# Reshaping a minibinder around a lysine-bearing loop

A lysine stands out on one loop of the target, an SF4 helicase domain-containing protein from an unclassified Sporosarcina. Its long, positively charged side chain meets a helix of a 64-residue minibinder. All structures and binding effects described here come from computation, and none from laboratory measurement.

Target sequence, possibly one domain of the protein: MGKSTYLQQKTLADALGANVYLALYRNSPGDDDEGDEVADYTRLPVTFTTPARKKALMMCENSNIVTFPPKSGGYGTITHVGLRDAEVGGNLLYYAQLKRAIRSTNDKTAVEFLAGELKVSED

Starting binder: SGYYLAARKGGKTYYVRFDSLDEADAEYDKLKAKYPGVFLLFNREVSEDDILENVEELEAILAQ

The two are predicted to dock like this:
């Protein structure tokens, strides 16, 4: 069963068009949203480019830099990120393992994602 | 990748790269006293265009 270009674009646009928040995880949330999310921090808003076809994939990427400020005790070892539909609670939309875990164990260190680093595709 | 002392100004983040955590931490302590918006980043891929050569250049940007 194939998925049309229209549906690929609609899926990304519907999921990521508004009210998307970047969440940090110490292990995979998985399909059932059961990960170890960082405690005592605020998820930060993230916006995405309009979905567009790049070769074989319908794709969009974050259009803003997202910088989690230094916090007391740090963020721990961050292995995964999630895109959620609310600042608090809500639903997990997409998640991914980071290419490299981010260690944040002190109150001097931020955690930052540059524009274009968060890529989402549908096929 | 590496250890970075960083700050945001004008919607852009500027970085100074260090080979060791001790060096980055020491420079953070000096600069934080004058400019509270500085922070550290570790093991990051950053744009080479945004990497400054030294802390003096970062401080010059922050003083503007």
């Amino acid at each position: 069963m194939g998925k049309s270009t229209y549906l690929q674009q609609k899926t990304l646009a519907d999921a990521l068009g508004a009210n998307v928040y970047l969440a940090l995880y110490r292990n995979s949330p998985g399909d059932d949203d059961e990960g170890d999310e960082v405690a005592d921090y605020t998820r930060l808003p993230v916006t995405f480019t309009t979905p567009a076809r790049k070769k074989a994939l319908m794709m969009c990427e974050n259009s803003n830099i997202v910088t989690f400020p230094p916090k007391s005790g740090g963020y721990g070892t961050i292995t995964h990120v999630g895109l959620r539909d609310a600042e608090v609670g809500g639903n997990l939309l997409y998640y991914a393992q980071l290419k490299r875990a981010i260690r944040s164990t002190n109150d001097k260190t931020a955690v930052e994602f540059l524009a274009g680093e968060l890529k989402v595709s549908e096929d | 990748s590496g250890y970075y002392l960083a700050a945001r100004k004008g919607g852009k983040t500027y970085y100074v790269r260090f080979d060791s955590l001790d060096e980055a931490d020491a420079e953070y302590d000096k600069l934080k006293a004058k400019y509270p918006g500085v922070f550290l980043l570790f093991n990051r891929e950053v744009s080479e265009d945004d990497i400054l050569e030294n802390v003096e250049e970062l401080e010059a940007i922050l003083a503007q």

That lysine is the target's K108. In the starting model, the binder's D25 and D29 form salt bridges with it and Y28 rests against it, while the binder's third strand runs along target residues 108 to 112. Positions up to 64 below belong to the binder, and higher numbers to the target. Each trial makes several replacements in the incumbent, the best design so far.

## The third strand and its neighbours

Trial 1 makes F39L/L41K/F42Q, and the variant seems to bind far less strongly than the incumbent in the prediction. F39 originally packs against target P70 and A110, L41 against A110 and E112, and F42 against T109. The variant has no reliable pose, perhaps because so much nonpolar surface goes at once.

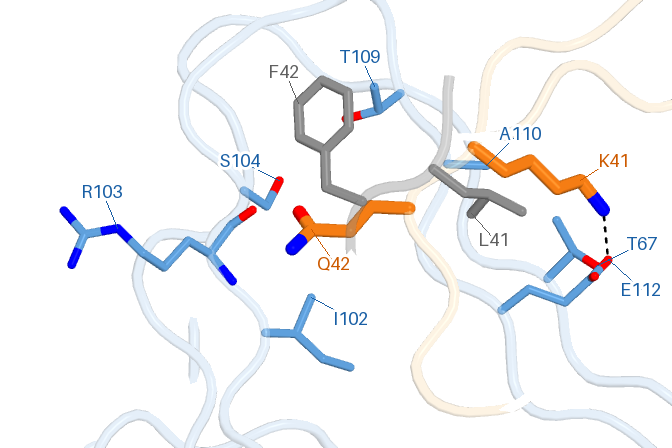
F42Q and L41K near target R103, T109, A110 and E112, with old side chains gray, new ones orange and target residues blue. Dashes in these pictures mark polar contacts in a single prediction; only those that persist from model to model count as bonds in the text.

Following R8Y/Y15W/N43P/E45Q in trial 2, the complex shows severely impaired predicted binding. Y15 donates a hydrogen bond to target E112 in the incumbent, whereas the other replaced residues only graze the target. No dependable pose emerges. Losing the tyrosine hydroxyl may matter, as may a proline just after the third strand.

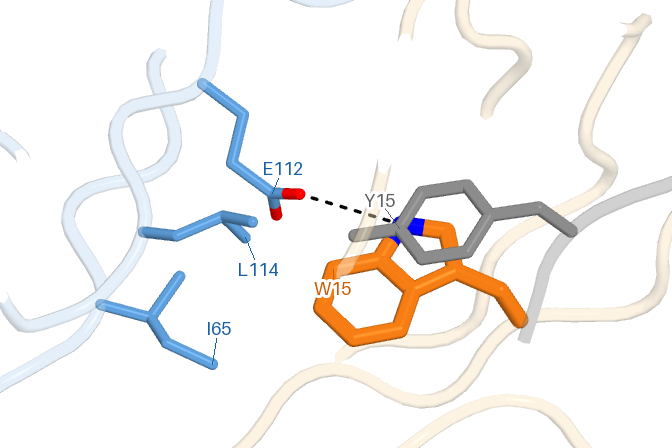
Y15W beside target I65, E112 and L114.

For trial 3, the model says R8W/Y28I/N43Q/R44Y greatly weakens the interface. Tyrosine cannot reproduce the salt bridge from R44 to target E117, and isoleucine removes the ring lying against K108. Either could contribute, but the variant's placement is too uncertain to tell.

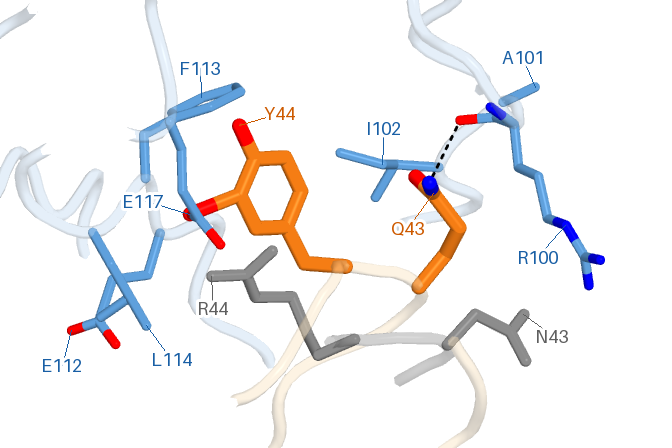
R44Y and N43Q near target R100, I102, E112 and E117.

## The helix and strand around K108

When S1A/Y28E is introduced in trial 4, predicted binding is sharply weakened, with no settled pose. S1 only brushes target R100, so suspicion falls on Y28. Glutamate complements the charge of K108 but lacks a broad face to support the lysine's hydrocarbon stem.

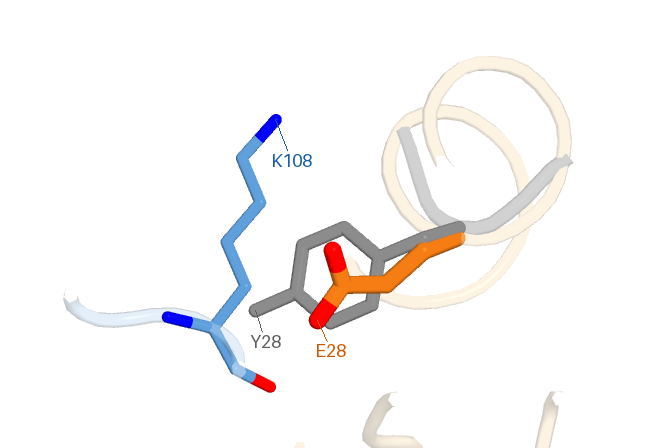
Y28E beside target K108, overlaid on the incumbent's pose.

Trial 5 tests L40K/R44Y, which appears to bind much less strongly in the model. L40 packs on target K108 and pairs its backbone with K108 and A110. The new arrangement is unresolved, but plausibly suffers from placing a positive charge near K108 while removing one from beside E117.

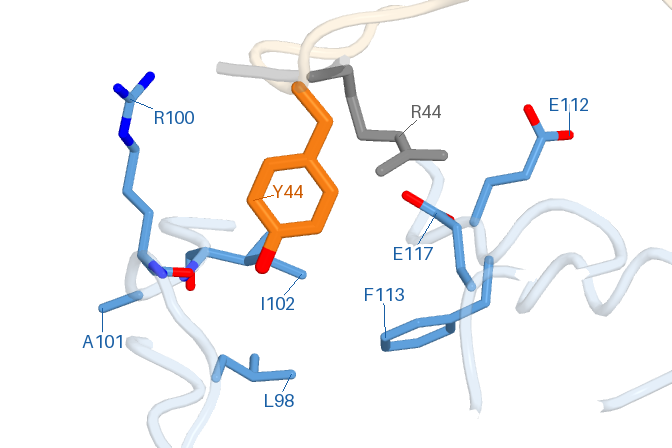
R44Y near target I102, E112 and E117, overlaid on the incumbent's pose.

After F39M/L40Y in trial 6, computed binding is impaired. Both original residues lie against the target, around P70, K108 and A110, and the variant cannot be placed with confidence. A rigid tyrosine ring might fit poorly where the backbones pair.

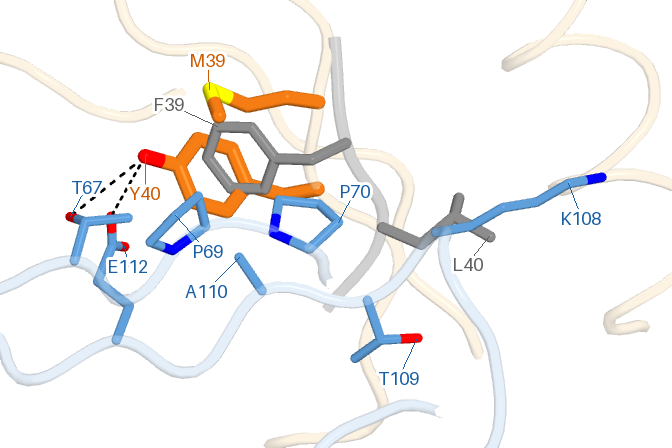
L40Y and F39M near target P70, K108, T109 and A110.

In trial 7, the model says D25N/Y28D/L40Y weakens the interface substantially. All of these positions touch target K108 in the incumbent. Asparagine gives up a salt bridge and aspartate gives up aromatic packing, although without a trustworthy pose their effects cannot be separated from that of Y40.

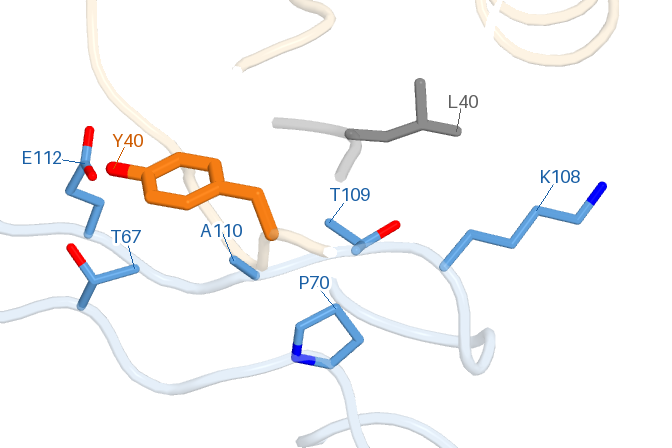
L40Y near target K108, T109 and A110, overlaid on the incumbent's pose.

With D25E/D29Y/L41G in trial 8, predicted binding falls steeply and no clear pose remains. Glutamate lengthens one acidic partner of target K108, and tyrosine removes the other's charge. Glycine also strips away the side chain covering A110 and E112, and may loosen the strand.

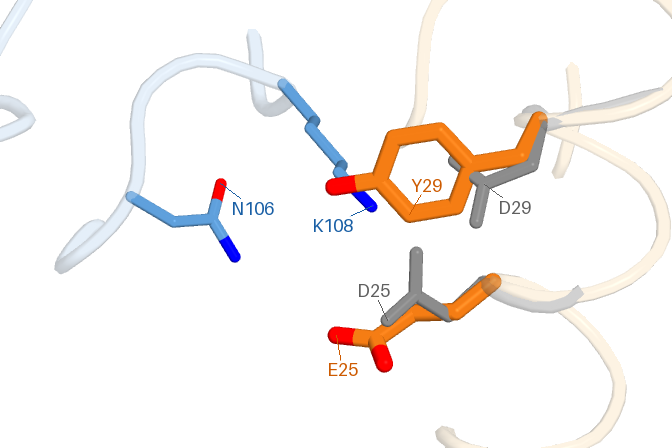
D25E and D29Y near target N106 and K108, overlaid on the incumbent's pose.

The K32V/F39L/S47D/E53I variant of trial 9 seems, by prediction, to bind less strongly, and its position is uncertain. Only F39 among these residues has a steady target contact beforehand. Leucine may cover P70 and A110 less well, though the other replacements could affect the binder's fold.

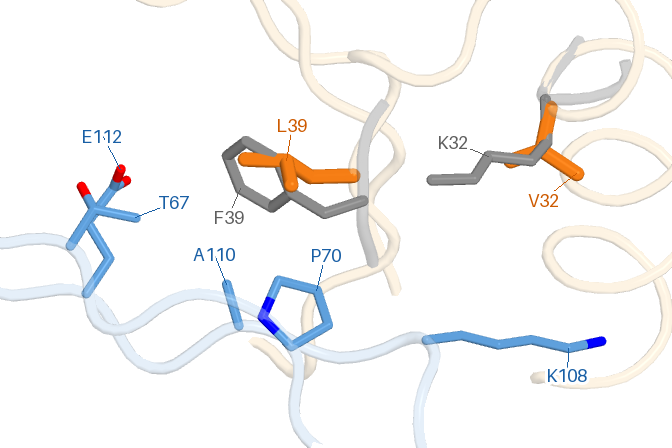
F39L and K32V near target P70, K108 and A110, overlaid on the incumbent's pose.

Following S1G/Y28L in trial 10, modelled binding is impaired, again without a firm pose. Leucine keeps position 28 hydrophobic, so hydrophobicity alone may not be enough against target K108. The flat ring could matter, though S1 changes too.

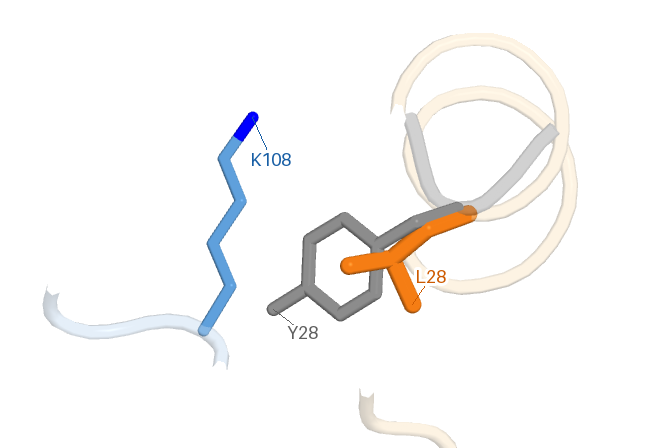
Y28L beside target K108, overlaid on the incumbent's pose.

## The target segment from R103 to E112

For trial 11, the model says L21W/F42E strengthens the interface, and this variant becomes the incumbent. L21 has no lasting contact, but the larger tryptophan reaches target N106. Position 42 trades packing on T109 for a light touch on R103. Added surface and complementary charge are both plausible explanations.

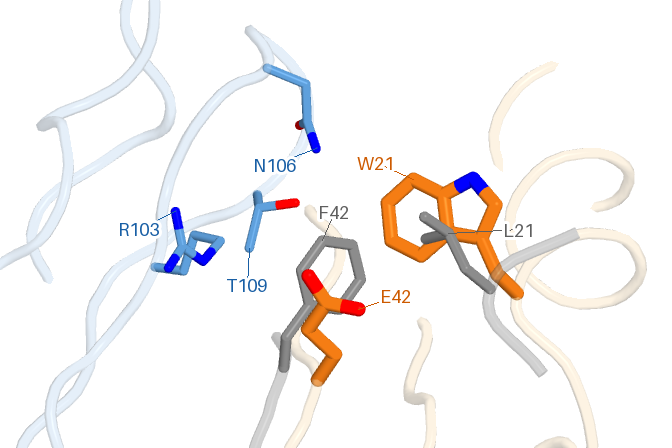
F42E and L21W near target R103, N106 and T109.

When A6V/F39M/L40M is introduced in trial 12, predicted binding improves, and all three replacements are carried forward. Position 6 stays clear of the target. M39 keeps the packing on target T67 and A110 while exchanging P70 for E112. M40 adds packing on T109 and retains the backbone bond to A110, but loses the one to K108.

Elsewhere, binder R8 and E45 gain salt bridges to E112 and R100 respectively, W21 reaches K108, and Y15 lets go of E112. Flexible methionines may allow the interface to resettle. F39M also appears in trial 6, so its setting probably matters.

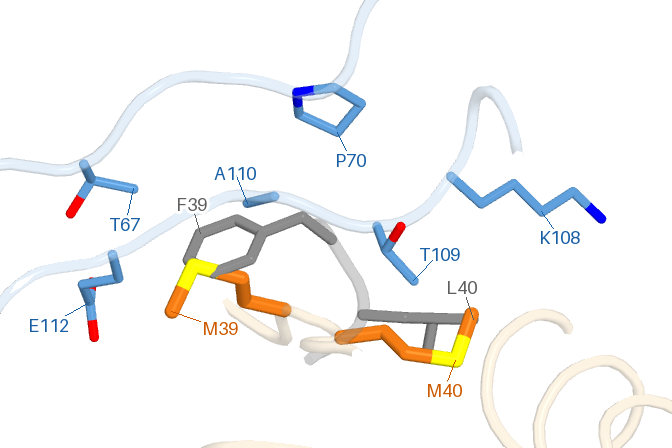
F39M and L40M near target T67, K108, T109, A110 and E112.

Trial 13 makes R8E/E42Y/E45D, which seems to bind far less strongly in the prediction and has no reliable pose. In the incumbent, E42 now packs on target R103 and T109 and hydrogen-bonds to T105 and N106. Tyrosine probably disrupts that network. Meanwhile, R8E puts like charges together at E112, and the shorter D45 may struggle to reach R100.

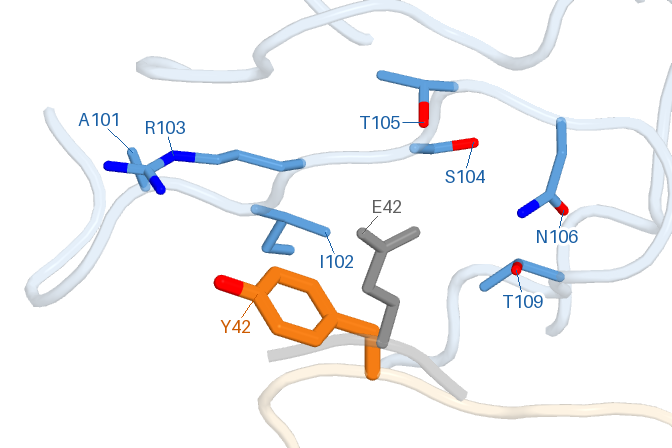
E42Y near target R103, T105, N106 and T109.

## The charged patch around R100 and E117

Following G2D/E27A/R44K/E53K in trial 14, the complex shows improved predicted binding, giving a new incumbent. D2 forms a salt bridge with target R100, where glycine had no steady contact. K44 preserves the arginine's bonds to E117 and the E112 backbone, but packs on I102 instead of L114. Positions 27 and 53 remain out of contact.

Binder E42 also gains a salt bridge and backbone pairing with R103, while E45 leaves R100 for K99. Better charge matching may explain the gain, though no replacement is tested alone.

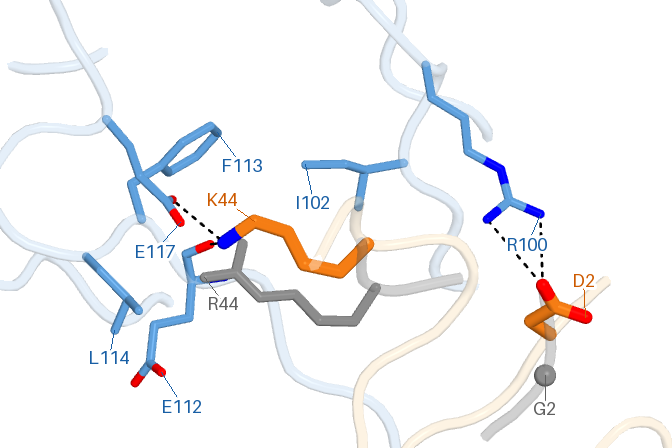
R44K and G2D near target R100, I102, E112 and E117.

In trial 15, the model says M39G/K44R weakens the interface markedly. Arginine makes the same contacts as lysine, whereas G39 loses the packing on target T67. Glycine is therefore the likelier cause, removing a side chain and perhaps destabilizing the strand.

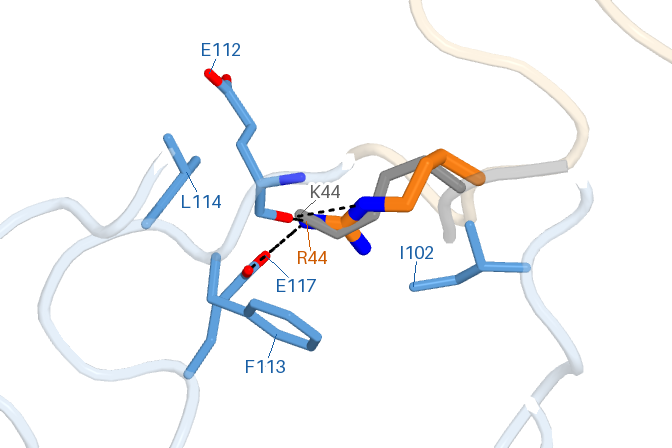
K44R near target I102, E112 and E117.

When R8F/E42Y/E45R is introduced in trial 16, predicted binding is greatly weakened and the pose becomes uncertain. The variant removes the charges that pair R8 with target E112 and E42 with R103. It also puts arginine beside K99, so lost attraction and new repulsion could both contribute.

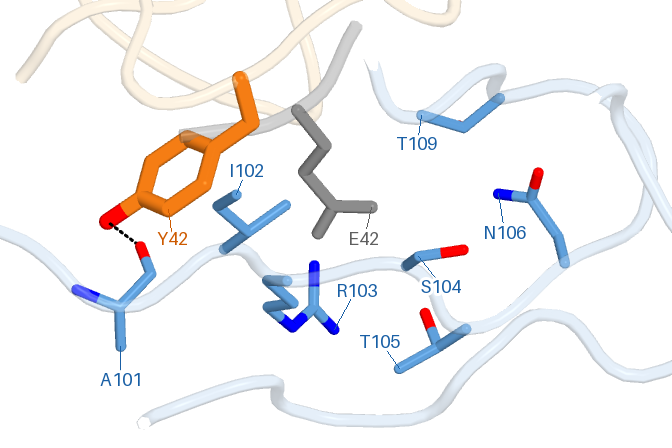
E42Y near target R103, T105 and T109.

## What this target wants from a binder

The best design overall comes from trial 14 and carries G2D/A6V/L21W/E27A/F39M/L40M/F42E/R44K/E53K. Its interface is modelled with confidence, and its predicted binding is far better than the starting design's.

Final binder: SDYYLVARKGGKTYYVRFDSWDEADAAYDKLKAKYPGVMMLENKEVSEDDILKNVEELEAILAQ

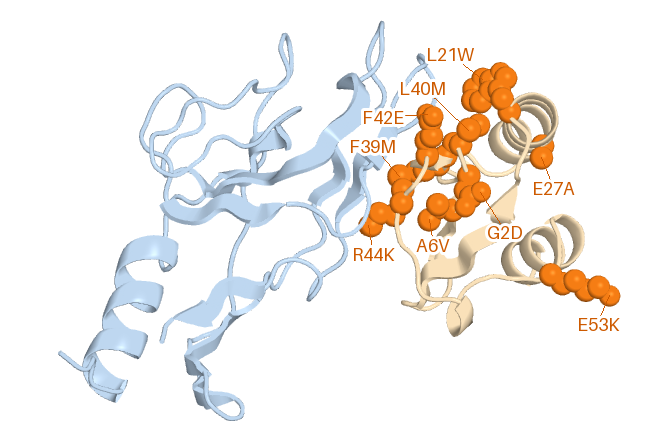
The final complex, with the target pale blue, the binder pale orange and side chains that differ from the start as orange spheres.

The predictions favor enclosing target K108 with acids at binder positions 25 and 29 and aromatic rings at 21 and 28. Along the third strand, they favor nonpolar side chains, here M39, M40 and L41, against target T67, T109, A110 and E112, with backbone pairing to A110.

Around that core, they favor complementary charges: E42 for target R103 and the neighbouring T105, D2 for R100, R8 for E112, and lysine or arginine at 44 for E117.

They disfavor variants with glycine at 39 or 41, a nonaromatic residue at 28, lysine or tyrosine at 40, tyrosine at 42 or 44, or loss of the positive charge at 8. Because every trial combines replacements, these preferences are inferences from groups of changes, and whether any design really binds remains unknown.